Nanobody design against the molybdopterin synthase sulfur carrier subunit

The target was the molybdopterin synthase sulfur carrier subunit from Gammaproteobacteria.

Target sequence: MIQVNYFARYRELLGSEQETLQWEPALASLRDLRERLVSRGELWAQTLGQANLMCARNQALCTLDEPLCDGDDIAFFPPVTGG

Starting nanobody, numbered sequentially rather than by an antibody scheme: EVQLVESGGGLVQPGGSLRLSCAASGRITSTNPMAWYRQAPGKGRELVAGIGSDGSTAYADSVKGRFTISRDNAKNTLYLQMNSLRPEDTAVYYCAAGLAGLSAEYVLDPSYMAYWGQGTLVTVSS

This is the structural model for those sequences.
């Protein structure tokens, strides 16, 4: 299982701060995970499809190229922009 | 499981000083940005001071020159030294931490904080 956390505007827009997903070999990177979430519908695509999306794996900032493993704790959030 | 435990609150006269402490669990390290927030009765939670993984700091304008944020990485503890206290500083003070690797600007918006303490009450009254 993979735990996915959403912060700031992503939490508000998606109406969820956390969800659990089943890991599978097709989810090899955070990019694969993001694309899976984006495919859910227009809300997810508009929210998580932004080019400047920030992510973290196991509580540490990373890029979408980071490998994803079963049991990982993932976070997605927008960058701060003069907020 | 992450825990943040605040201490050091109490009753103090105007012009006095207090030092708040926040003991963090072992999952929190120097790479996590941390902050102090406060909430007065009937008001929203506001930033007091923040410290990033690189040691950079930010302060609310209302506390600049009076409050100092610091952290002791060996003790995994965040501090807030509060000097020249005023009645308007009366609030519950909360310790907060963000995800590892985030810079201090991320502590300016509480919606980026991943962990929160239960708070410690500071009362400034003559």
């Amino acid at each position: 299982m993979i735990q996915v956390n959403y912060f700031a505007r992503y939490r508000e827009l998606l109406g969820s701060e956390q969800e659990t997903l089943q890991w599978e070999p097709a989810l090899a990177s955070l990019r694969d995970l993001r694309e899976r979430l984006v495919s859910r519908g227009e809300l997810w695509a508009q929210t998580l499809g932004q080019a400047n999306l920030m992510c973290a794996r196991n509580q540490a900032l990373c890029t979408l190229d980071e490998p994803l493993c079963d049991g990982d704790d993932i976070a997605f959030f927008p960058p701060v922009t003069g907020g | 499981e992450v825990q943040l435990v605040e201490s050091g609150g109490g009753l103090v006269q105007p012009g006095g000083s207090l030092r708040l402490s926040c003991a963090a669990s072992g999952r929190i390290t120097s790479t996590n940005p941390m902050a102090w927030y406060r909430q007065a009765p009937g008001k929203g939670r506001e930033l007091v001071a923040g410290i990033g993984s690189d040691g950079s700091t930010a302060y609310a304008d209302s506390v600049k020159g009076r409050f100092t944020i610091s952290r002791d990485n060996a003790k995994n503890t965040l501090y807030l030294q509060m000097n020249s206290l005023r009645p308007e500083d009366t609030a519950v003070y909360y310790c907060a931490a963000g995800l590892a690797g985030l810079s201090a600007e991320y502590v300016l918006d509480p919606s980026y904080m991943a962990y929160w303490g239960q708070g410690t009450l500071v009362t400034v009254s003559s």

All structures, and the effect of every replacement, were inferred by computational prediction rather than measured.

Step 1 made L99H and M113K in the binder's CDR3, for a predicted loss. Both replacements traded a hydrophobic side chain for a polar one. Neither the starting design nor the variant could be placed reliably on the target, so contacts could not explain the result. The starting design remained the parent, the best design so far.

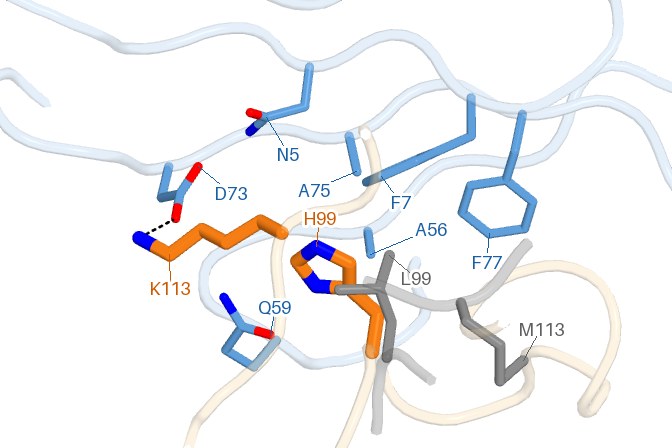
L99H and M113K near target F7, A56, Q59 and F77, with old side chains in gray, new ones in orange and target residues in blue. In every panel, a dashed line is a polar contact in that particular model; the text follows the consensus of the predictions, so the two can differ.

Step 2 combined R27A in CDR1 with A104V in CDR3 and was predicted to bind better. The nanobody now settled into a defined position, although neither new residue touched the target consistently. Removing a long, charged side chain or adding a branched one may have helped indirectly. Both replacements were carried forward.

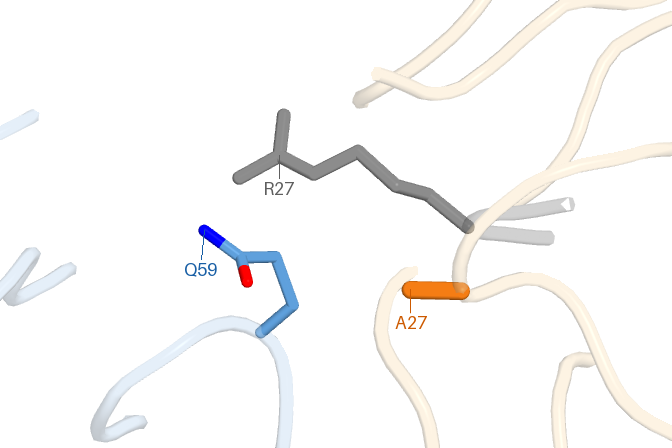
R27A beside target Q59.

Step 3, L102Y with Y112N in CDR3, gave a large predicted loss and was discarded. In the parent, L102 lay against target L61 and F77, while Y112 touched target A8, F77, P78 and V80 and hydrogen-bonded to the P78 backbone. The variant had no dependable placement. Asparagine could hardly cover the same nonpolar surface, but crowding by the new tyrosine may also have contributed.

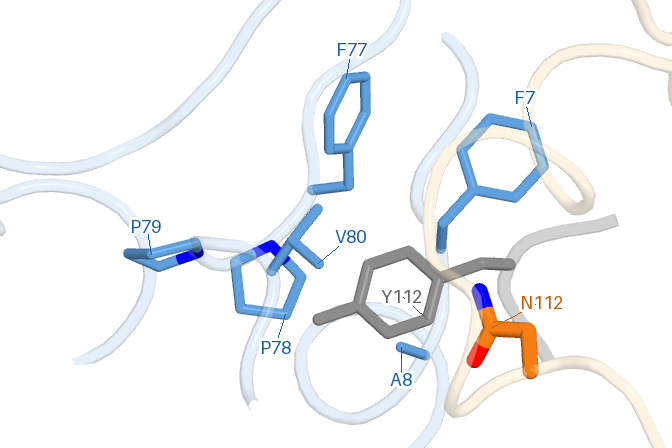
Y112N among target F7, A8 and F77 to V80.

In step 4, G52S in CDR2 and E105S in CDR3 were predicted to weaken binding, and the parent stayed. Binder G52 had made no lasting contact, whereas E105 had rested on target V80. The variant's position was uncertain, leaving it unclear whether the shorter side chain at 105 or the loss of glycine's flexibility mattered.

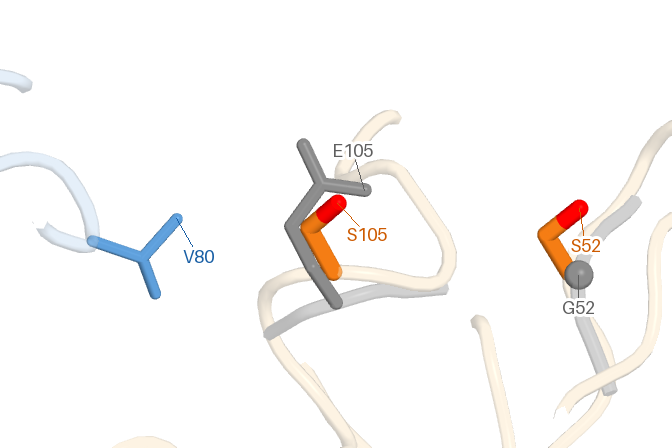
E105S and G52S, shown with target V80.

Step 5 made Y106D alone in CDR3, was predicted to bind far worse and was dropped. The tyrosine had covered target F77, P79 and V80 and formed a hydrogen bond with the V80 backbone. With aspartate, no clear binding arrangement emerged. A short, charged side chain was probably a poor match for this hydrophobic patch, where it would shed water without finding an opposite charge.

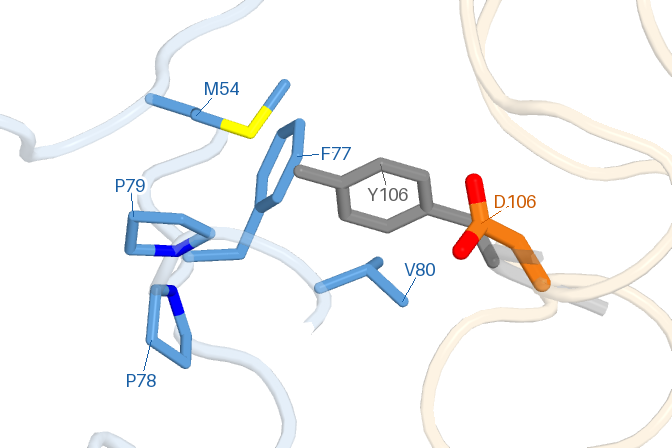
Y106D near target M54 and F77 to V80.

Step 6 paired N32T in CDR1 with Y115N in CDR3, producing a large predicted gain and a new parent. Binder position 32 had no steady contact before or after. Y115 had only grazed target Q59, whereas N115 hydrogen-bonded to it. Elsewhere, binder L99 reached target F7 and A56, and binder Y106 reached target M54, while E105 left target V80. The smaller residue at 115 may have let the loop sit closer, though the two replacements were not separated here.

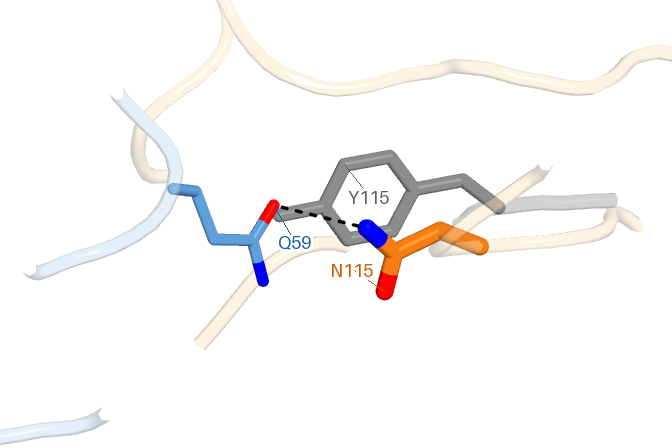
Y115N beside target Q59.

Step 7 introduced S111V and Y112F in CDR3, with a large predicted loss, so neither was kept. Binder S111 had nestled against target A8, their backbones joined by a hydrogen bond, and Y112 had bonded to the backbone of target P78 and P79. The variant could not be positioned with confidence. Phenylalanine lacks the hydroxyl for those bonds, and branched valine may have disturbed the backbone pairing; either could have been responsible.

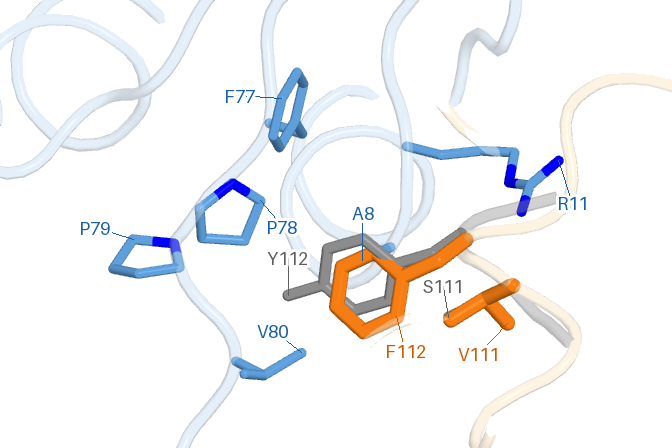
S111V and Y112F laid onto the parent's pose, with target A8, R11 and F77 to V80.

Step 8, L99F in CDR3, brought a predicted gain and was carried forward. Leucine had contacted target F7, A56, Q59 and F77, and phenylalanine kept all of these while adding A75. Binder V2 and A27 also came to rest on target Q59. The larger, flat ring probably filled this mostly nonpolar site more completely, with the target's phenylalanines as aromatic partners.

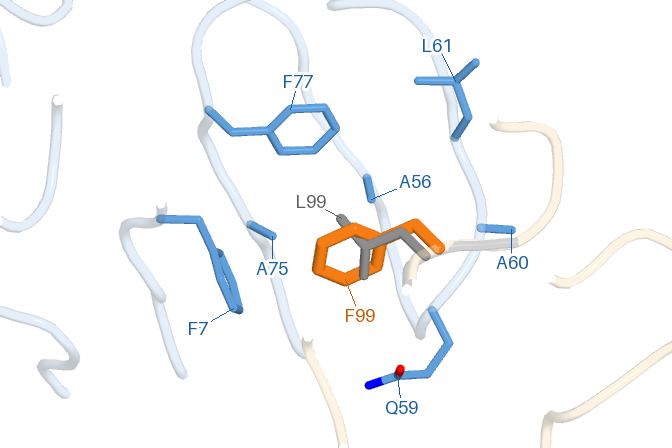
L99F among target F7, A56, Q59, A75 and F77.

With A100V in CDR3, step 9 was predicted to bind worse, and alanine was retained. Both residues touched target A60 and made backbone-to-backbone hydrogen bonds with target Q59 and L61. The visible difference lay elsewhere, as binder Y106 lost contact with target F77. That hinted at a shift in the loop, but the local contacts did not explain the loss.

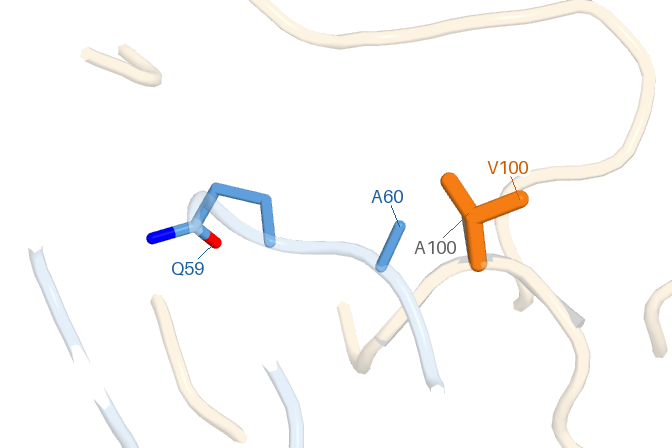
A100V next to target Q59 and A60.

Step 10 tried S111I alone and was rejected after a large predicted loss. Isoleucine still touched target A8, but the backbone hydrogen bond was gone. Binder Y112 also lost its packing against target P78, and A114 its contact with target F7. A bulky, branched side chain seemed to pry this stretch of CDR3 away, which would also fit the valine in step 7.

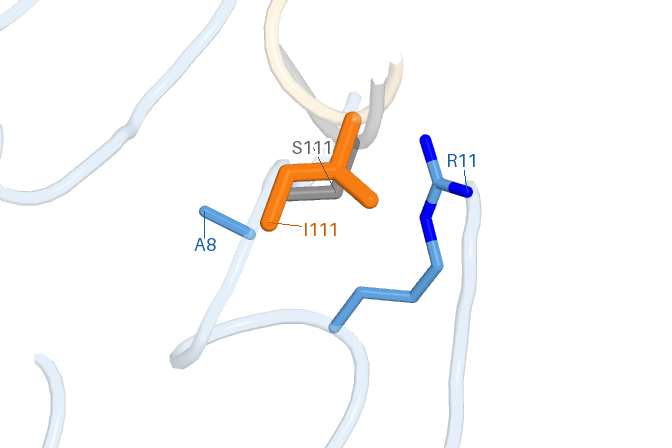
S111I near target A8 and R11.

Step 11, A100E, registered a predicted loss and left the parent unchanged. Like valine, glutamate preserved the backbone bonds to target Q59 and L61 and the contact with A60, while binder Y106 again parted from target F77. The new charge found no partner, but the contacts offered no firm explanation.

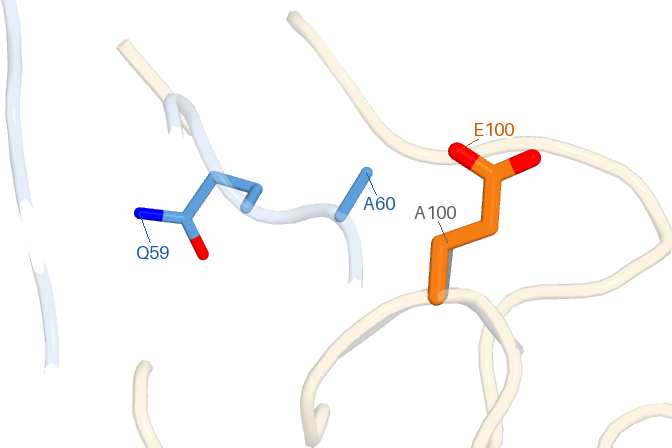
A100E next to target Q59 and A60.

Step 12 made the reversions F99L and N115Y, which were predicted to bind far worse and were set aside. Leucine now reached only target Q59 and F77, giving up F7, A56 and A75, and binder V2 and A27 withdrew from target Q59. Y115 both touched and hydrogen-bonded to that glutamine, so a missing bond was not the cause. As in step 6, tyrosine at 115 went with poorer seating of L99, suggesting that the two positions influenced each other.

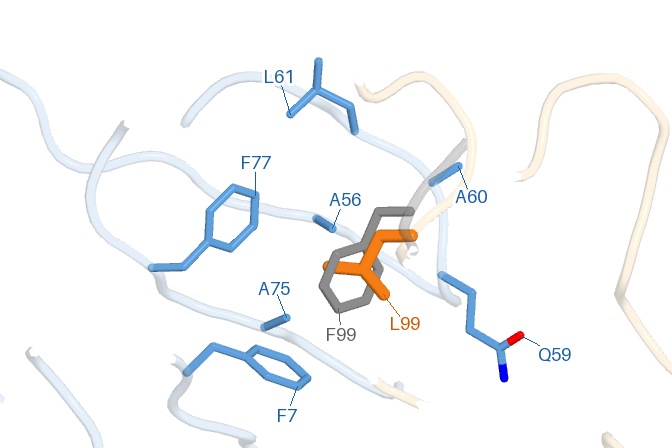
F99L among target F7, A56, Q59, A75 and F77.

In step 13, Y106I and N115L together caused a large predicted loss, and the parent stood. Isoleucine removed the ring that had spanned target M54, F77, P79 and V80, along with its hydroxyl, and leucine could not reproduce the asparagine's hydrogen bond to target Q59. No reliable complex was obtained, and the loss could not be assigned to either replacement.

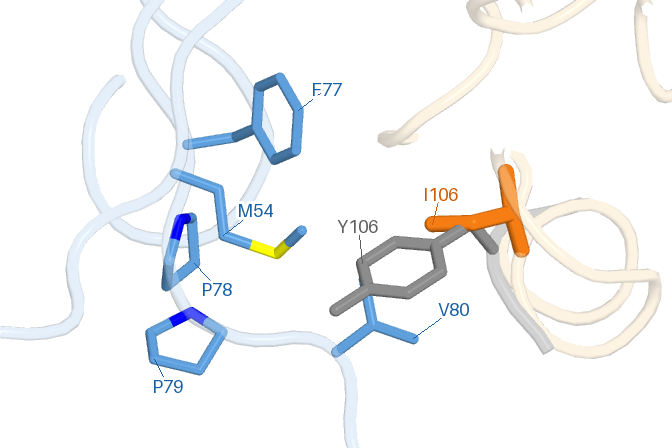
Y106I near target M54 and F77 to V80.

Step 14, G101P with Y106F in CDR3, was predicted to bind worse and was not adopted. F106 stayed on target M54, P79 and V80 but lost F77 and the bond to the V80 backbone. Proline brushed target Q59, A60 and L61, where glycine had brushed only L61. Among other shifts, binder A100 lost its backbone bond to target Q59, and F99 exchanged target F77 for D73. Either the missing hydroxyl or proline's rigid backbone could have accounted for the result.

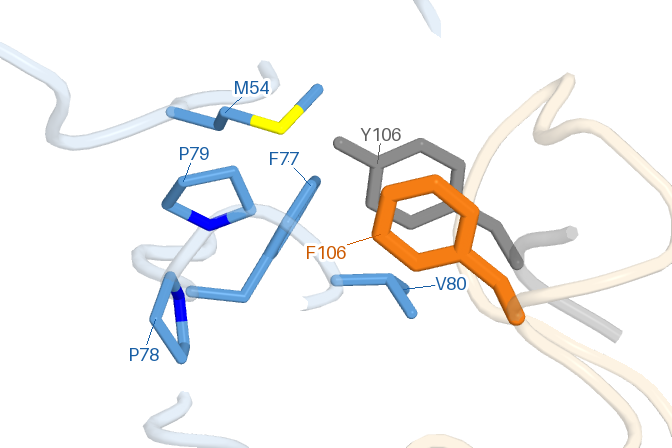
Y106F near target M54 and F77 to V80.

Step 15 made A114W in CDR3, and a predicted gain made it the parent. Alanine had touched only target F7, while tryptophan extended across F7 and Q59. Its broad ring apparently outweighed what was lost: the contacts of binder V2 with target Q59 and binder Y106 with target F77, and the hydrogen bond from N115 to target Q59.

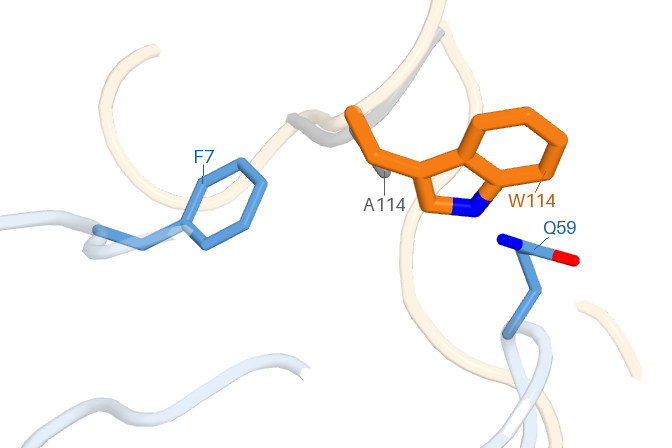
A114W beside target F7 and Q59.

Step 16 joined F99L to S111D, for a large predicted loss, and neither was retained. Leucine gave up target A75. Aspartate formed a salt bridge with target R11 on a helix, but it also sat near the like charge of target E12 and lost the backbone bond to A8. Binder W114 gained target D73 and A75, and N115 regained its bond to target Q59, without rescuing the design. Step 8 suggested that leucine bore part of the cost, and the broken backbone pairing probably added to it.

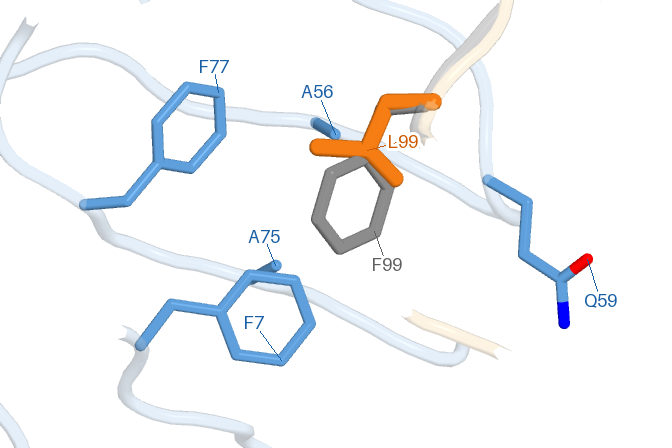
F99L with target F7, A56, Q59, A75 and F77.

Step 17, Y106W with Y112P, was predicted to bind far worse and was discarded. Both tyrosines had packed against the target's C-terminal segment and hydrogen-bonded to its backbone, and without them the nanobody had no well-defined placement. Tryptophan is larger and places its hydrogen-bond donor differently, while proline removes the aromatic ring and constrains the loop. Their separate effects were unknown.

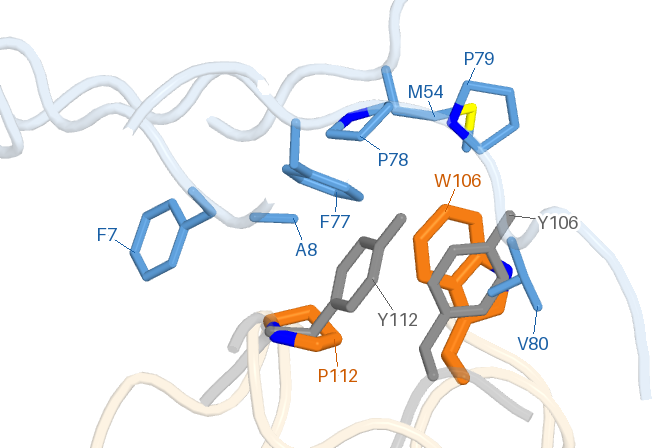
Y106W and Y112P with target F7, A8, M54 and F77 to V80.

Step 18, A100R, left predicted binding about the same, so the parent was kept. Arginine made the same backbone bonds to target Q59 and L61 and the same contact with A60. Size alone therefore seemed not to explain the losses with valine and glutamate. Branching and negative charge were possible reasons, though those variants had a different parent.

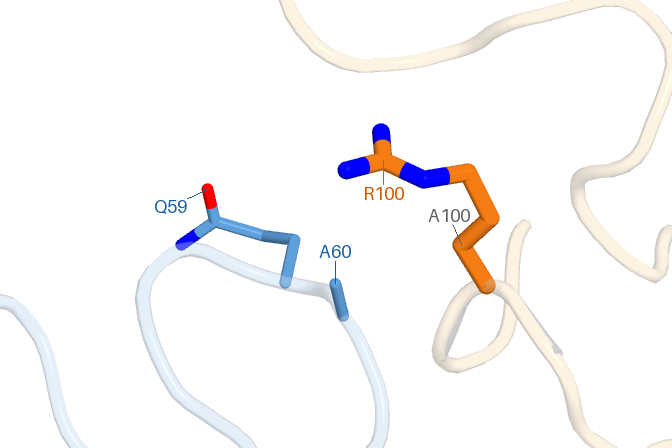
A100R next to target Q59 and A60.

The best design overall came from step 15. It carried R27A, N32T, L99F, A104V, A114W and Y115N, had a confidently modelled interface and was predicted to bind far better than the start.

Final sequence: EVQLVESGGGLVQPGGSLRLSCAASGAITSTTPMAWYRQAPGKGRELVAGIGSDGSTAYADSVKGRFTISRDNAKNTLYLQMNSLRPEDTAVYYCAAGFAGLSVEYVLDPSYMWNWGQGTLVTVSS

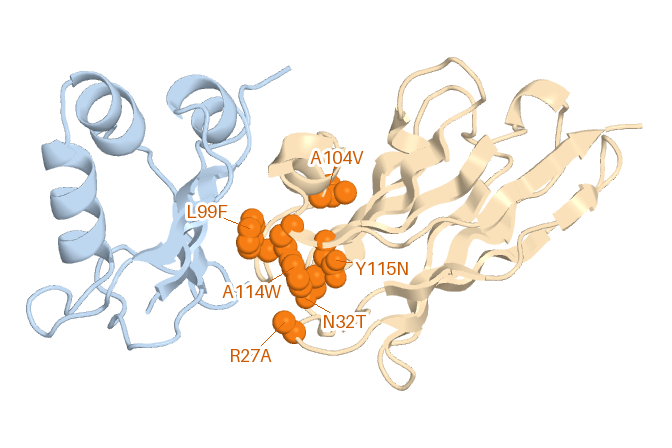
The final complex, with the target in pale blue, the binder in pale orange and side chains that differ from the start as orange spheres.

The predictions favored a CDR3 that covered the target's nonpolar surface with aromatic side chains and hydrogen-bonded to its exposed loop backbone. The clearest preferences were phenylalanine at binder position 99, against target F7, A56, A75 and F77, and tryptophan at 114, against target F7 and Q59. Tyrosines at 106 and 112 supplied both rings and hydroxyls for target P78 to V80, and L102 covered target L61 and F77. Support for L102, Y112 and the small, polar N115 came only from paired replacements.

Binder positions 100 and 111 worked largely through their backbones, with alanine or arginine favored at 100 and a small serine at 111. The predictions argued against valine or glutamate at 100, bulky branched residues and possibly aspartate at 111, and aspartate at 106. No variant that gave up either tyrosine at 106 or 112 was favored.